Engineer: The target is a MULE transposase domain-containing protein from Malvoideae: MTVQKVTPNSPPHFKRFYVCFDSLKKGWKEGCRPILRLDGCFLKGPFKSELLSAVGRDANNQMYPVAWAIVEVECTDSWAWFLNLLAPDLNLEDGFGFTIISDQQKGLEIAINDVLPRVEHRNCARHVFANWIGRKKAKSYEFDF

The starting minibinder is: MSEEALFPSIRIYIGRAIRVLAEAEEKGLSDEELEERLKEFLKDMAEYWKEEYDIDMTVHLDD

Backbone model:
């Protein structure tokens, strides 16, 4: 296990961490499609927090979890922090040649434009349309332990 | 998302992380005590994943 501290230019608020699966990121570079789905999810419990995740697809279109993080709140700063760690892990550079798929997560679009300005970002229009018609339900209770 | 062998284990460790954070707040741990608890948790998690799945991890704890 390698533990690395990220030293941001901000006050010491050390209530977030990031995990990347090293063997899975090698498989990502060799066999996965250049498409990532980014999601944020409320974590139900006495401590208010958010799960950020990055999931790809391998050559057989099977789900390929790459990285996840726990942050205090889903916002532009949290997503930018996550992407700044994810980009070198996956060698995304400025994002050219990659596609990011996401829902309407708070602050994600701004963070993507800042960190990965050349990535093709797709908001999932069918999900937005389906939510408008069918009322999307939050899934935070699925993490109630 | 479909069921994968890794997702149940990821959900379990997310829940355990939430408990570490909740217990730290309940006991009034300082930021440095919480950082120590998170480092222990992340180390234990990485050892479990290496032993059970032969998966190595890179971890960043923001300070």

Analyst: Structures and binding effects here are all model predictions, with no experiment behind them.

Engineer: What does I10V/E35I do? The binder's Ile10, in helix 1, touches the target's Phe21 and Pro65; Glu35, in helix 2, has no lasting contact.

Analyst: Predicted binding is improved, making this the parent sequence. Val10 keeps Phe21, Ile35 makes no steady contact, and the binder's Arg11 and Leu21 reach the target's Trp132 and Ile70. A smaller side chain may let helix 1 settle, though either swap could be responsible.

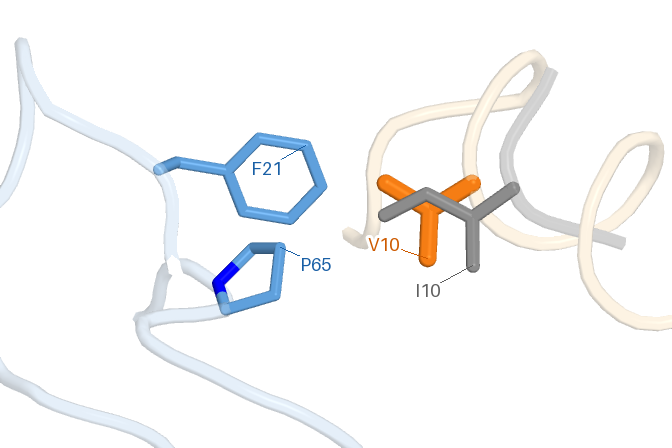
I10V beside target Phe21 and Pro65, with the old side chain gray, the new orange and target residues blue. Only one of the repeated predictions is pictured each time, with dashes for its possible hydrogen bonds; some don't hold up in repeat predictions, and the text doesn't count them.

Engineer: And E26A/S30D? Glu26 grazes the target's Pro46, while loop residue Ser30 is uninvolved.

Analyst: Predicted affinity is much lower. Neither replacement holds a contact, and Arg11 loses the target's Trp132. Such small changes hardly explain the drop.

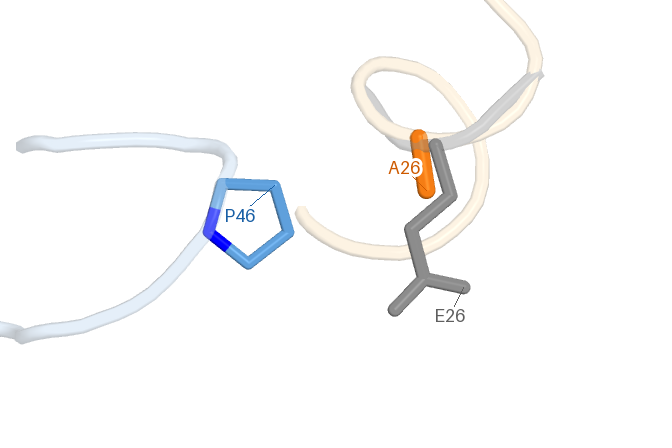
E26A near target Pro46, with the old binder overlaid on the new pose.

Engineer: What about L21F/L34Q? Both leucines touch the target's Phe14, and Leu21 also meets its Phe47 and Ile70.

Analyst: The predicted effect is strongly negative, with no reliable placement of the binder. Phenylalanine may crowd this hydrophobic patch, or polar glutamine may suit it poorly.

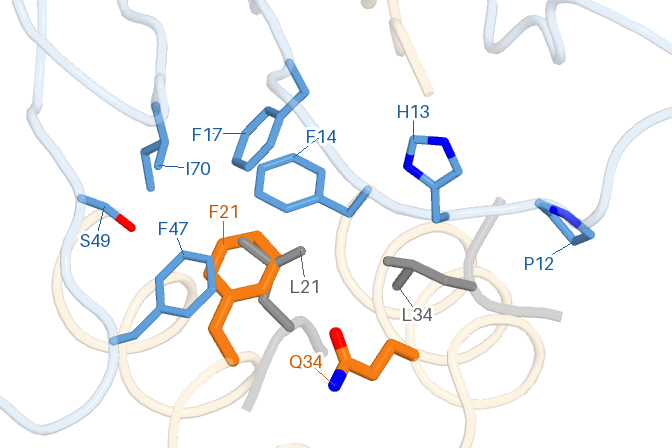
L21F/L34Q among target residues including Phe14, Phe47 and Ile70.

Engineer: L6I/A24L changes helix 1, where Leu6 brushes the target's Pro65 and Ala24 has no steady partner.

Analyst: Predicted binding is sharply reduced, and the pose is uncertain. Branching near the backbone at 6, or bulk at 24, might disturb the helix.

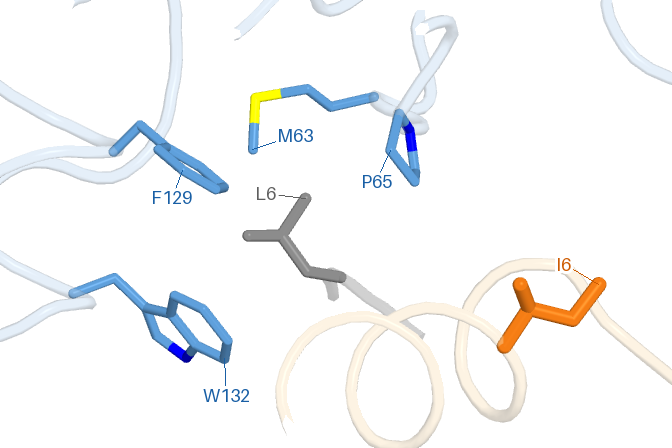
L6I overlaid on the earlier pose, near target Met63 and Pro65.

Engineer: How does R11Y/W49L fare? Arg11 rests on the target's Trp132, and Trp49, in helix 2, on its Phe21.

Analyst: Predicted affinity is lower. Both replacements keep those partners, but the binder's Met45 loses the target's Val19 and Trp68. Removing the large tryptophan ring may loosen nearby packing.

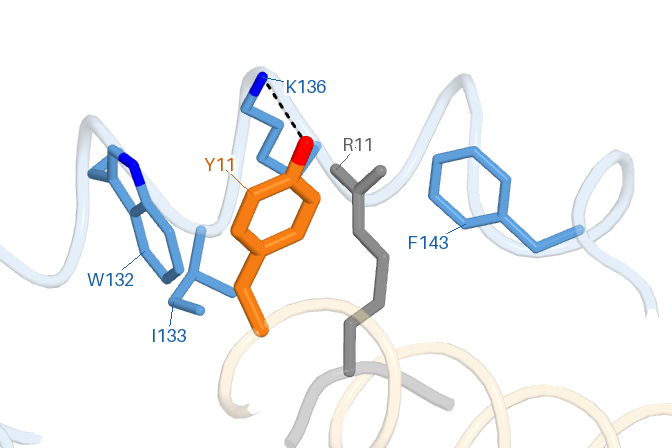
R11Y beside target Trp132 and Ile133.

Engineer: And S2W/D31V? Ser2 makes no regular contact; Asp31, starting helix 2, touches the target's His13.

Analyst: The predicted effect is very negative, leaving no trustworthy pose. Serine and aspartate often stabilize helix starts, which these hydrophobic replacements may fail to do.

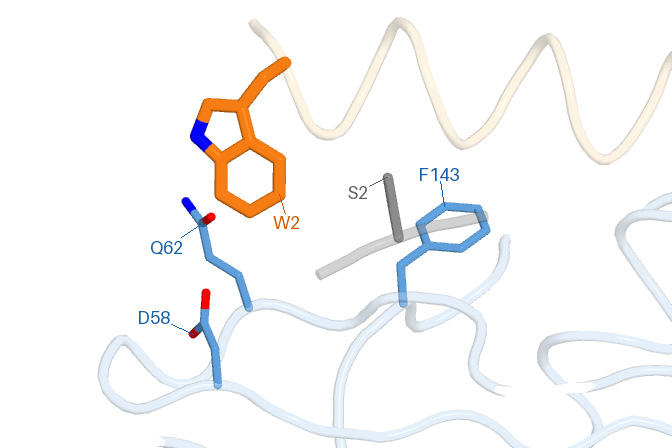
S2W overlaid on the earlier pose, near target Asp58 and Gln62.

Engineer: What of E3R/A24M, at two helix 1 positions without steady target contacts?

Analyst: Predicted binding is greatly reduced, and the binder's placement is doubtful. Contacts offer no explanation, although this is another setback involving a larger residue at 24.

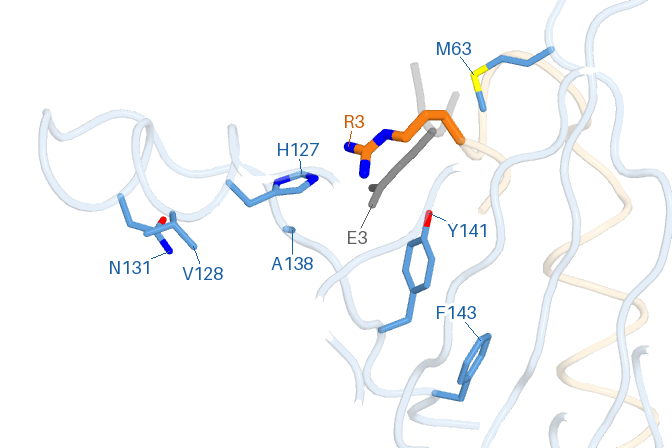
E3R with target residues including Met63, His127 and Asn131.

Engineer: R11W/L21N replaces the arginine on the target's Trp132 and the leucine against its Phe14, Phe47 and Ile70.

Analyst: Predicted affinity is far lower, without a dependable pose. Polar asparagine probably suits that greasy patch badly, and tryptophan may fit awkwardly too.

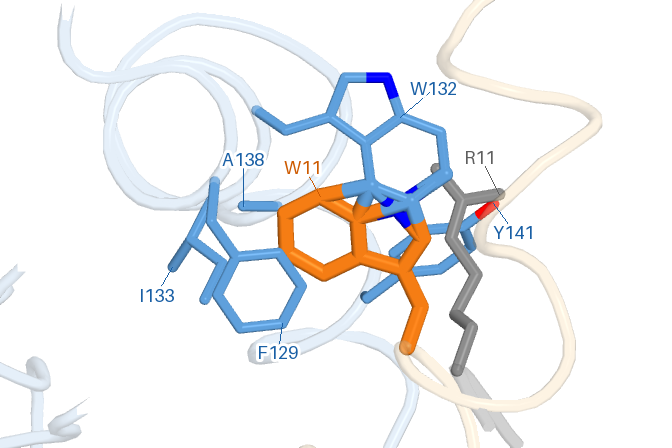
R11W near target Phe129, Trp132 and Ile133.

Engineer: What happens with F7M/L38I? Phe7, in helix 1, touches the target's Pro65, and Leu38, in helix 2, its Phe14.

Analyst: The predicted effect is positive, and this becomes the parent sequence. Met7 reaches the target's Met63, Pro65, Phe129 and Trp132, while Ile38 adds its Phe17. The binder's Ala17 and Phe41 also meet target Trp68. Flexible methionine plausibly follows this hydrophobic surface better than a rigid ring, but the swaps share the credit.

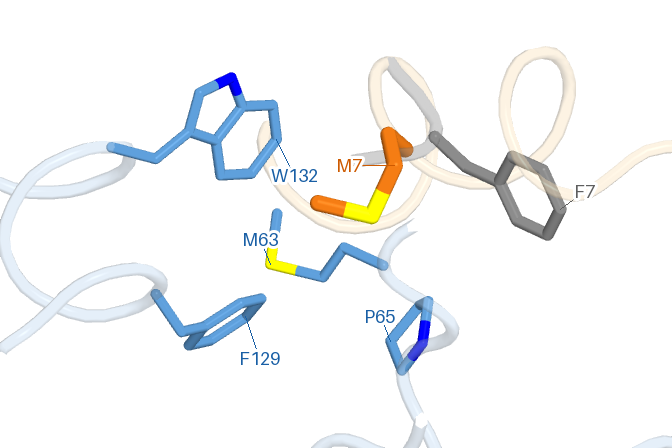
F7M among target Met63, Pro65, Phe129 and Trp132.

Engineer: M57L/D62E alters the binder's strand. Met57 touches the target's Val19 and Phe21. Asp62 bonds to the backbone of its Lys15 and Arg16, forms a salt bridge with Arg16 and touches Trp81.

Analyst: Predicted binding is essentially unchanged, so the parent stays. Leu57 loses Val19; Glu62 keeps the backbone bonds and salt bridge and hydrogen-bonds to Trp81. Either acid seems to serve.

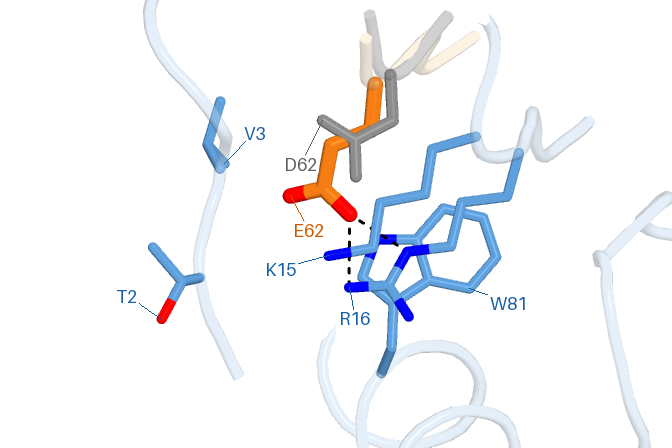
D62E beside target Lys15, Arg16 and Trp81.

Engineer: And M7T/E26D? Met7 lies in that hydrophobic patch, and Glu26 now leans on the target's Pro46.

Analyst: Predicted affinity is lower. Thr7 only skims the target's Pro65, and Asp26 loses its contact. Both are probably too short.

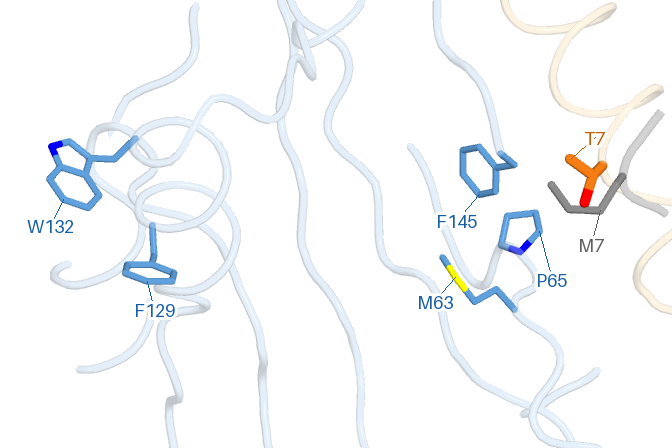
M7T with target Met63, Pro65, Phe129 and Trp132.

Engineer: What about Y13S/L61D? Tyr13, in helix 1, grazes the target's Trp68; strand residue Leu61 sits against its Phe14 and Phe17.

Analyst: Predicted binding is heavily reduced, with no convincing pose. Burying a charge against aromatic rings is likely costly, though losing tyrosine may also matter.

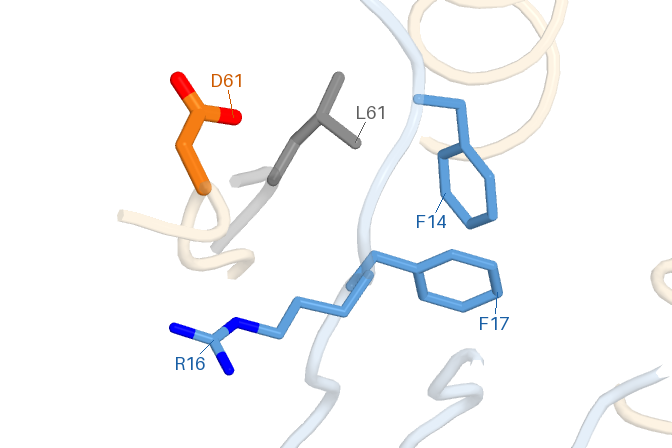
L61D overlaid on the earlier pose, near target Phe14 and Phe17.

Engineer: In G15I/D31R, helix 1's Gly15 starts out just reaching the target's Phe145, and Asp31 touching its His13.

Analyst: The predicted effect is negative. Ile15 finds no partner, Arg31 only brushes His13, and Met7, Glu26 and Ile35 each lose a target contact. Arginine may suit the helix start less than aspartate.

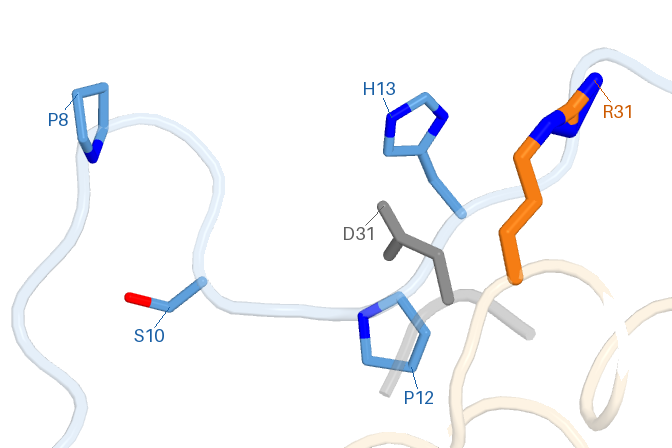
D31R near target Pro12 and His13.

Engineer: And M7L/H60K? Met7 covers its hydrophobic patch, while His60 pairs with the backbone of the target's Tyr18 and touches its Trp81 and Leu85.

Analyst: Predicted affinity is about level; the parent stays. Leu7 retains the patch except for Phe129, and Lys60 keeps the backbone bond, packing against Tyr18 and Leu85. Leucine apparently stands in adequately for methionine.

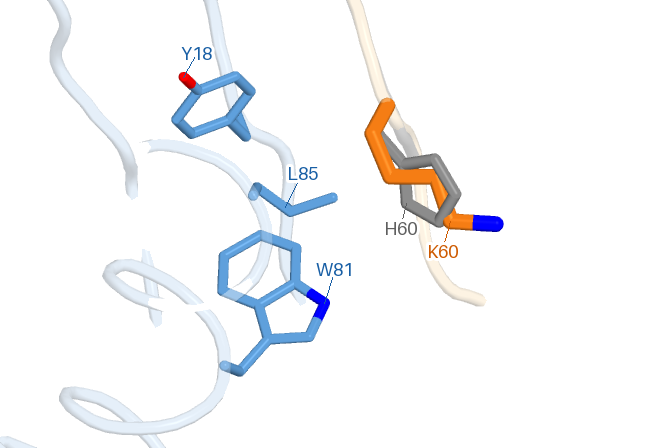
H60K beside target Tyr18, Trp81 and Leu85.

Engineer: What does E4D/D63V do? Glu4, in helix 1, skims the target's Gln62, and Asp63, ending the strand, its Pro12 and His13.

Analyst: Predicted binding is improved, giving a new parent sequence. Asp4 has no steady contact, but Val63 packs against the target's Val3, Lys5 and Pro12 and forms backbone bonds with its Gln4 and Val6. Binder Lys39 reaches target Met1 and Val3, and Arg11 bonds to target Ile133's backbone, although Ile38 and Phe41 lose contacts. Valine favors strands and probably helps this pairing, but it was not changed alone.

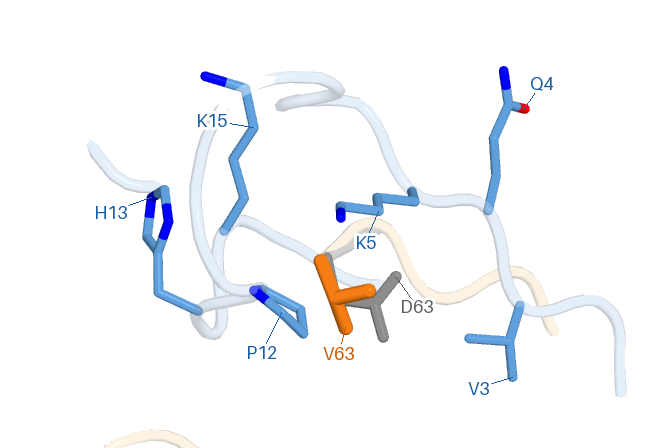
D63V among target Val3, Gln4, Lys5 and Pro12.

Engineer: What about A17L/K39F? Ala17 touches the target's Trp68, and Lys39 its Met1 and Val3.

Analyst: Predicted affinity is much lower. Leu17 meets the target's Phe17 and Ile70 instead, Phe39 holds nothing, and Met7 and Arg11 lose contacts. Added bulk may displace helix 1, or the lysine's packing may be missed.

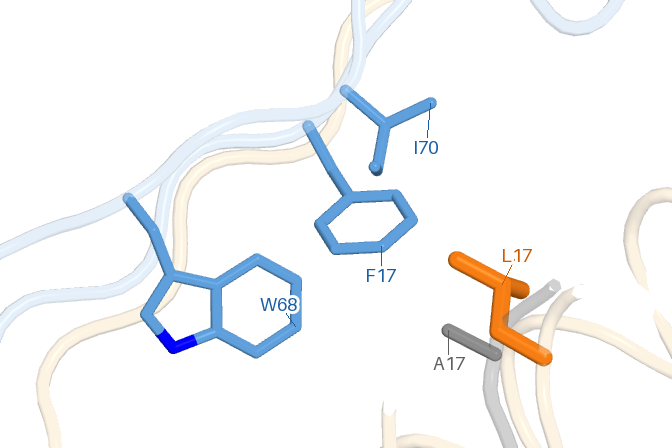
A17L near target Phe17, Trp68 and Ile70.

Engineer: And E3R/D56S? Glu3 sits near the target's similarly charged Asp58. Loop residue Asp56 touches its Asp22, backbone bonded to backbone.

Analyst: The predicted effect is neutral, so neither swap is kept. Arg3 forms a salt bridge with Asp58 and touches target Tyr64, while Ser56 keeps the backbone bond. Contacts lost by Met7, Arg11 and Met57 may offset the gain. Arginine being tolerated here casts suspicion on A24M earlier, though the parent differed.

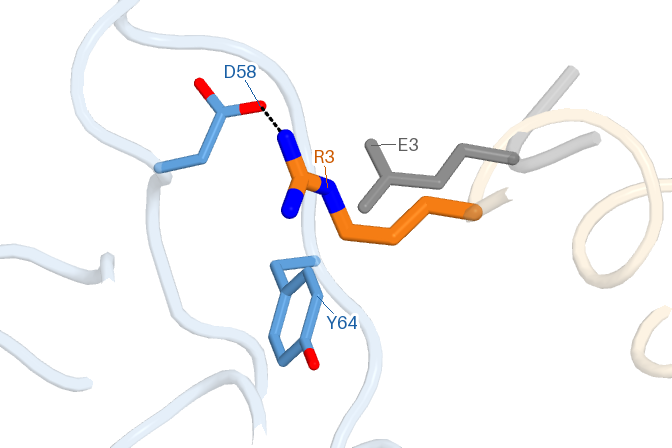
E3R beside target Asp58 and Tyr64.

Engineer: How about A5S/D56S? Ala5, in helix 1, has no steady partner, and Asp56 pairs with the target's Asp22.

Analyst: Predicted binding is practically unchanged, and the parent stays. Ser5 makes no contact and Ser56 preserves the pairing, which probably depends little on the side chain.

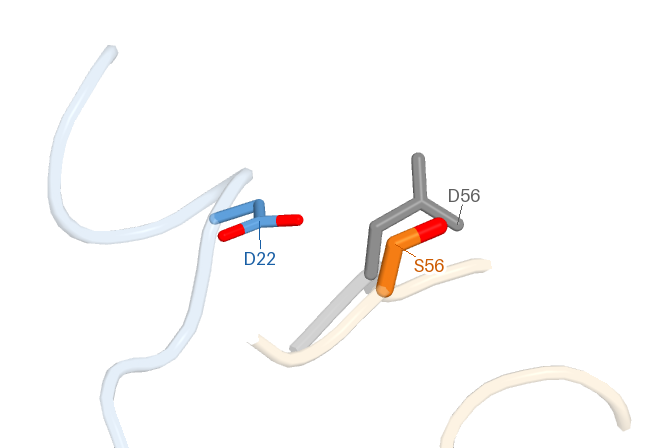
D56S beside target Asp22.

Engineer: Which design comes out best?

Analyst: The one carrying E4D/F7M/I10V/E35I/L38I/D63V, with a confidently modelled interface and predicted binding far above the start: MSEDALMPSVRIYIGRAIRVLAEAEEKGLSDEELIERIKEFLKDMAEYWKEEYDIDMTVHLDV

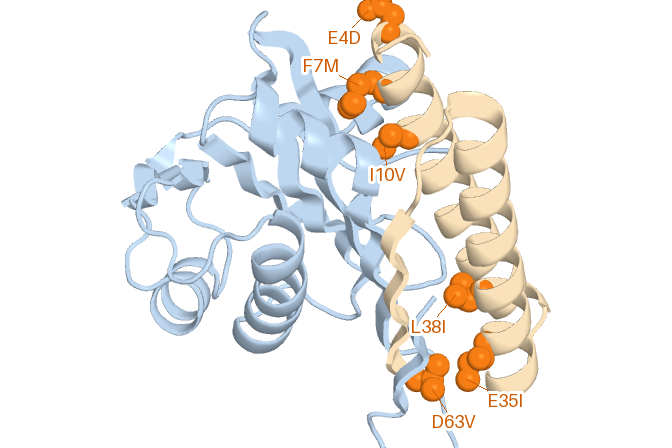
The final complex, target pale blue and binder pale orange, with changed side chains as orange spheres.

Engineer: What does this target want from a binder?

Analyst: The predictions favor hydrophobic helix faces beside a paired strand. On the binder, that means methionine or leucine at 7 for target Met63, Pro65 and Trp132, Val10 and Trp49 for target Phe21, and Ile14 and a small Ala17 for target Trp68. Aliphatic residues at 21, 34, 38 and 61 surround target Phe14, while Arg11 and Lys39 contribute packing with their long chains.

Binder positions 56 to 63 supply backbone bonds, with an acid at 62 for target Arg16 and valine at 63 against the target's N-terminal segment.

The predictions disfavor polar residues in the hydrophobic patches, extra bulk at 17, 21 or 24, and replacing Glu26 or Asp31. Since the swaps all came in pairs, these single-position preferences remain inferences.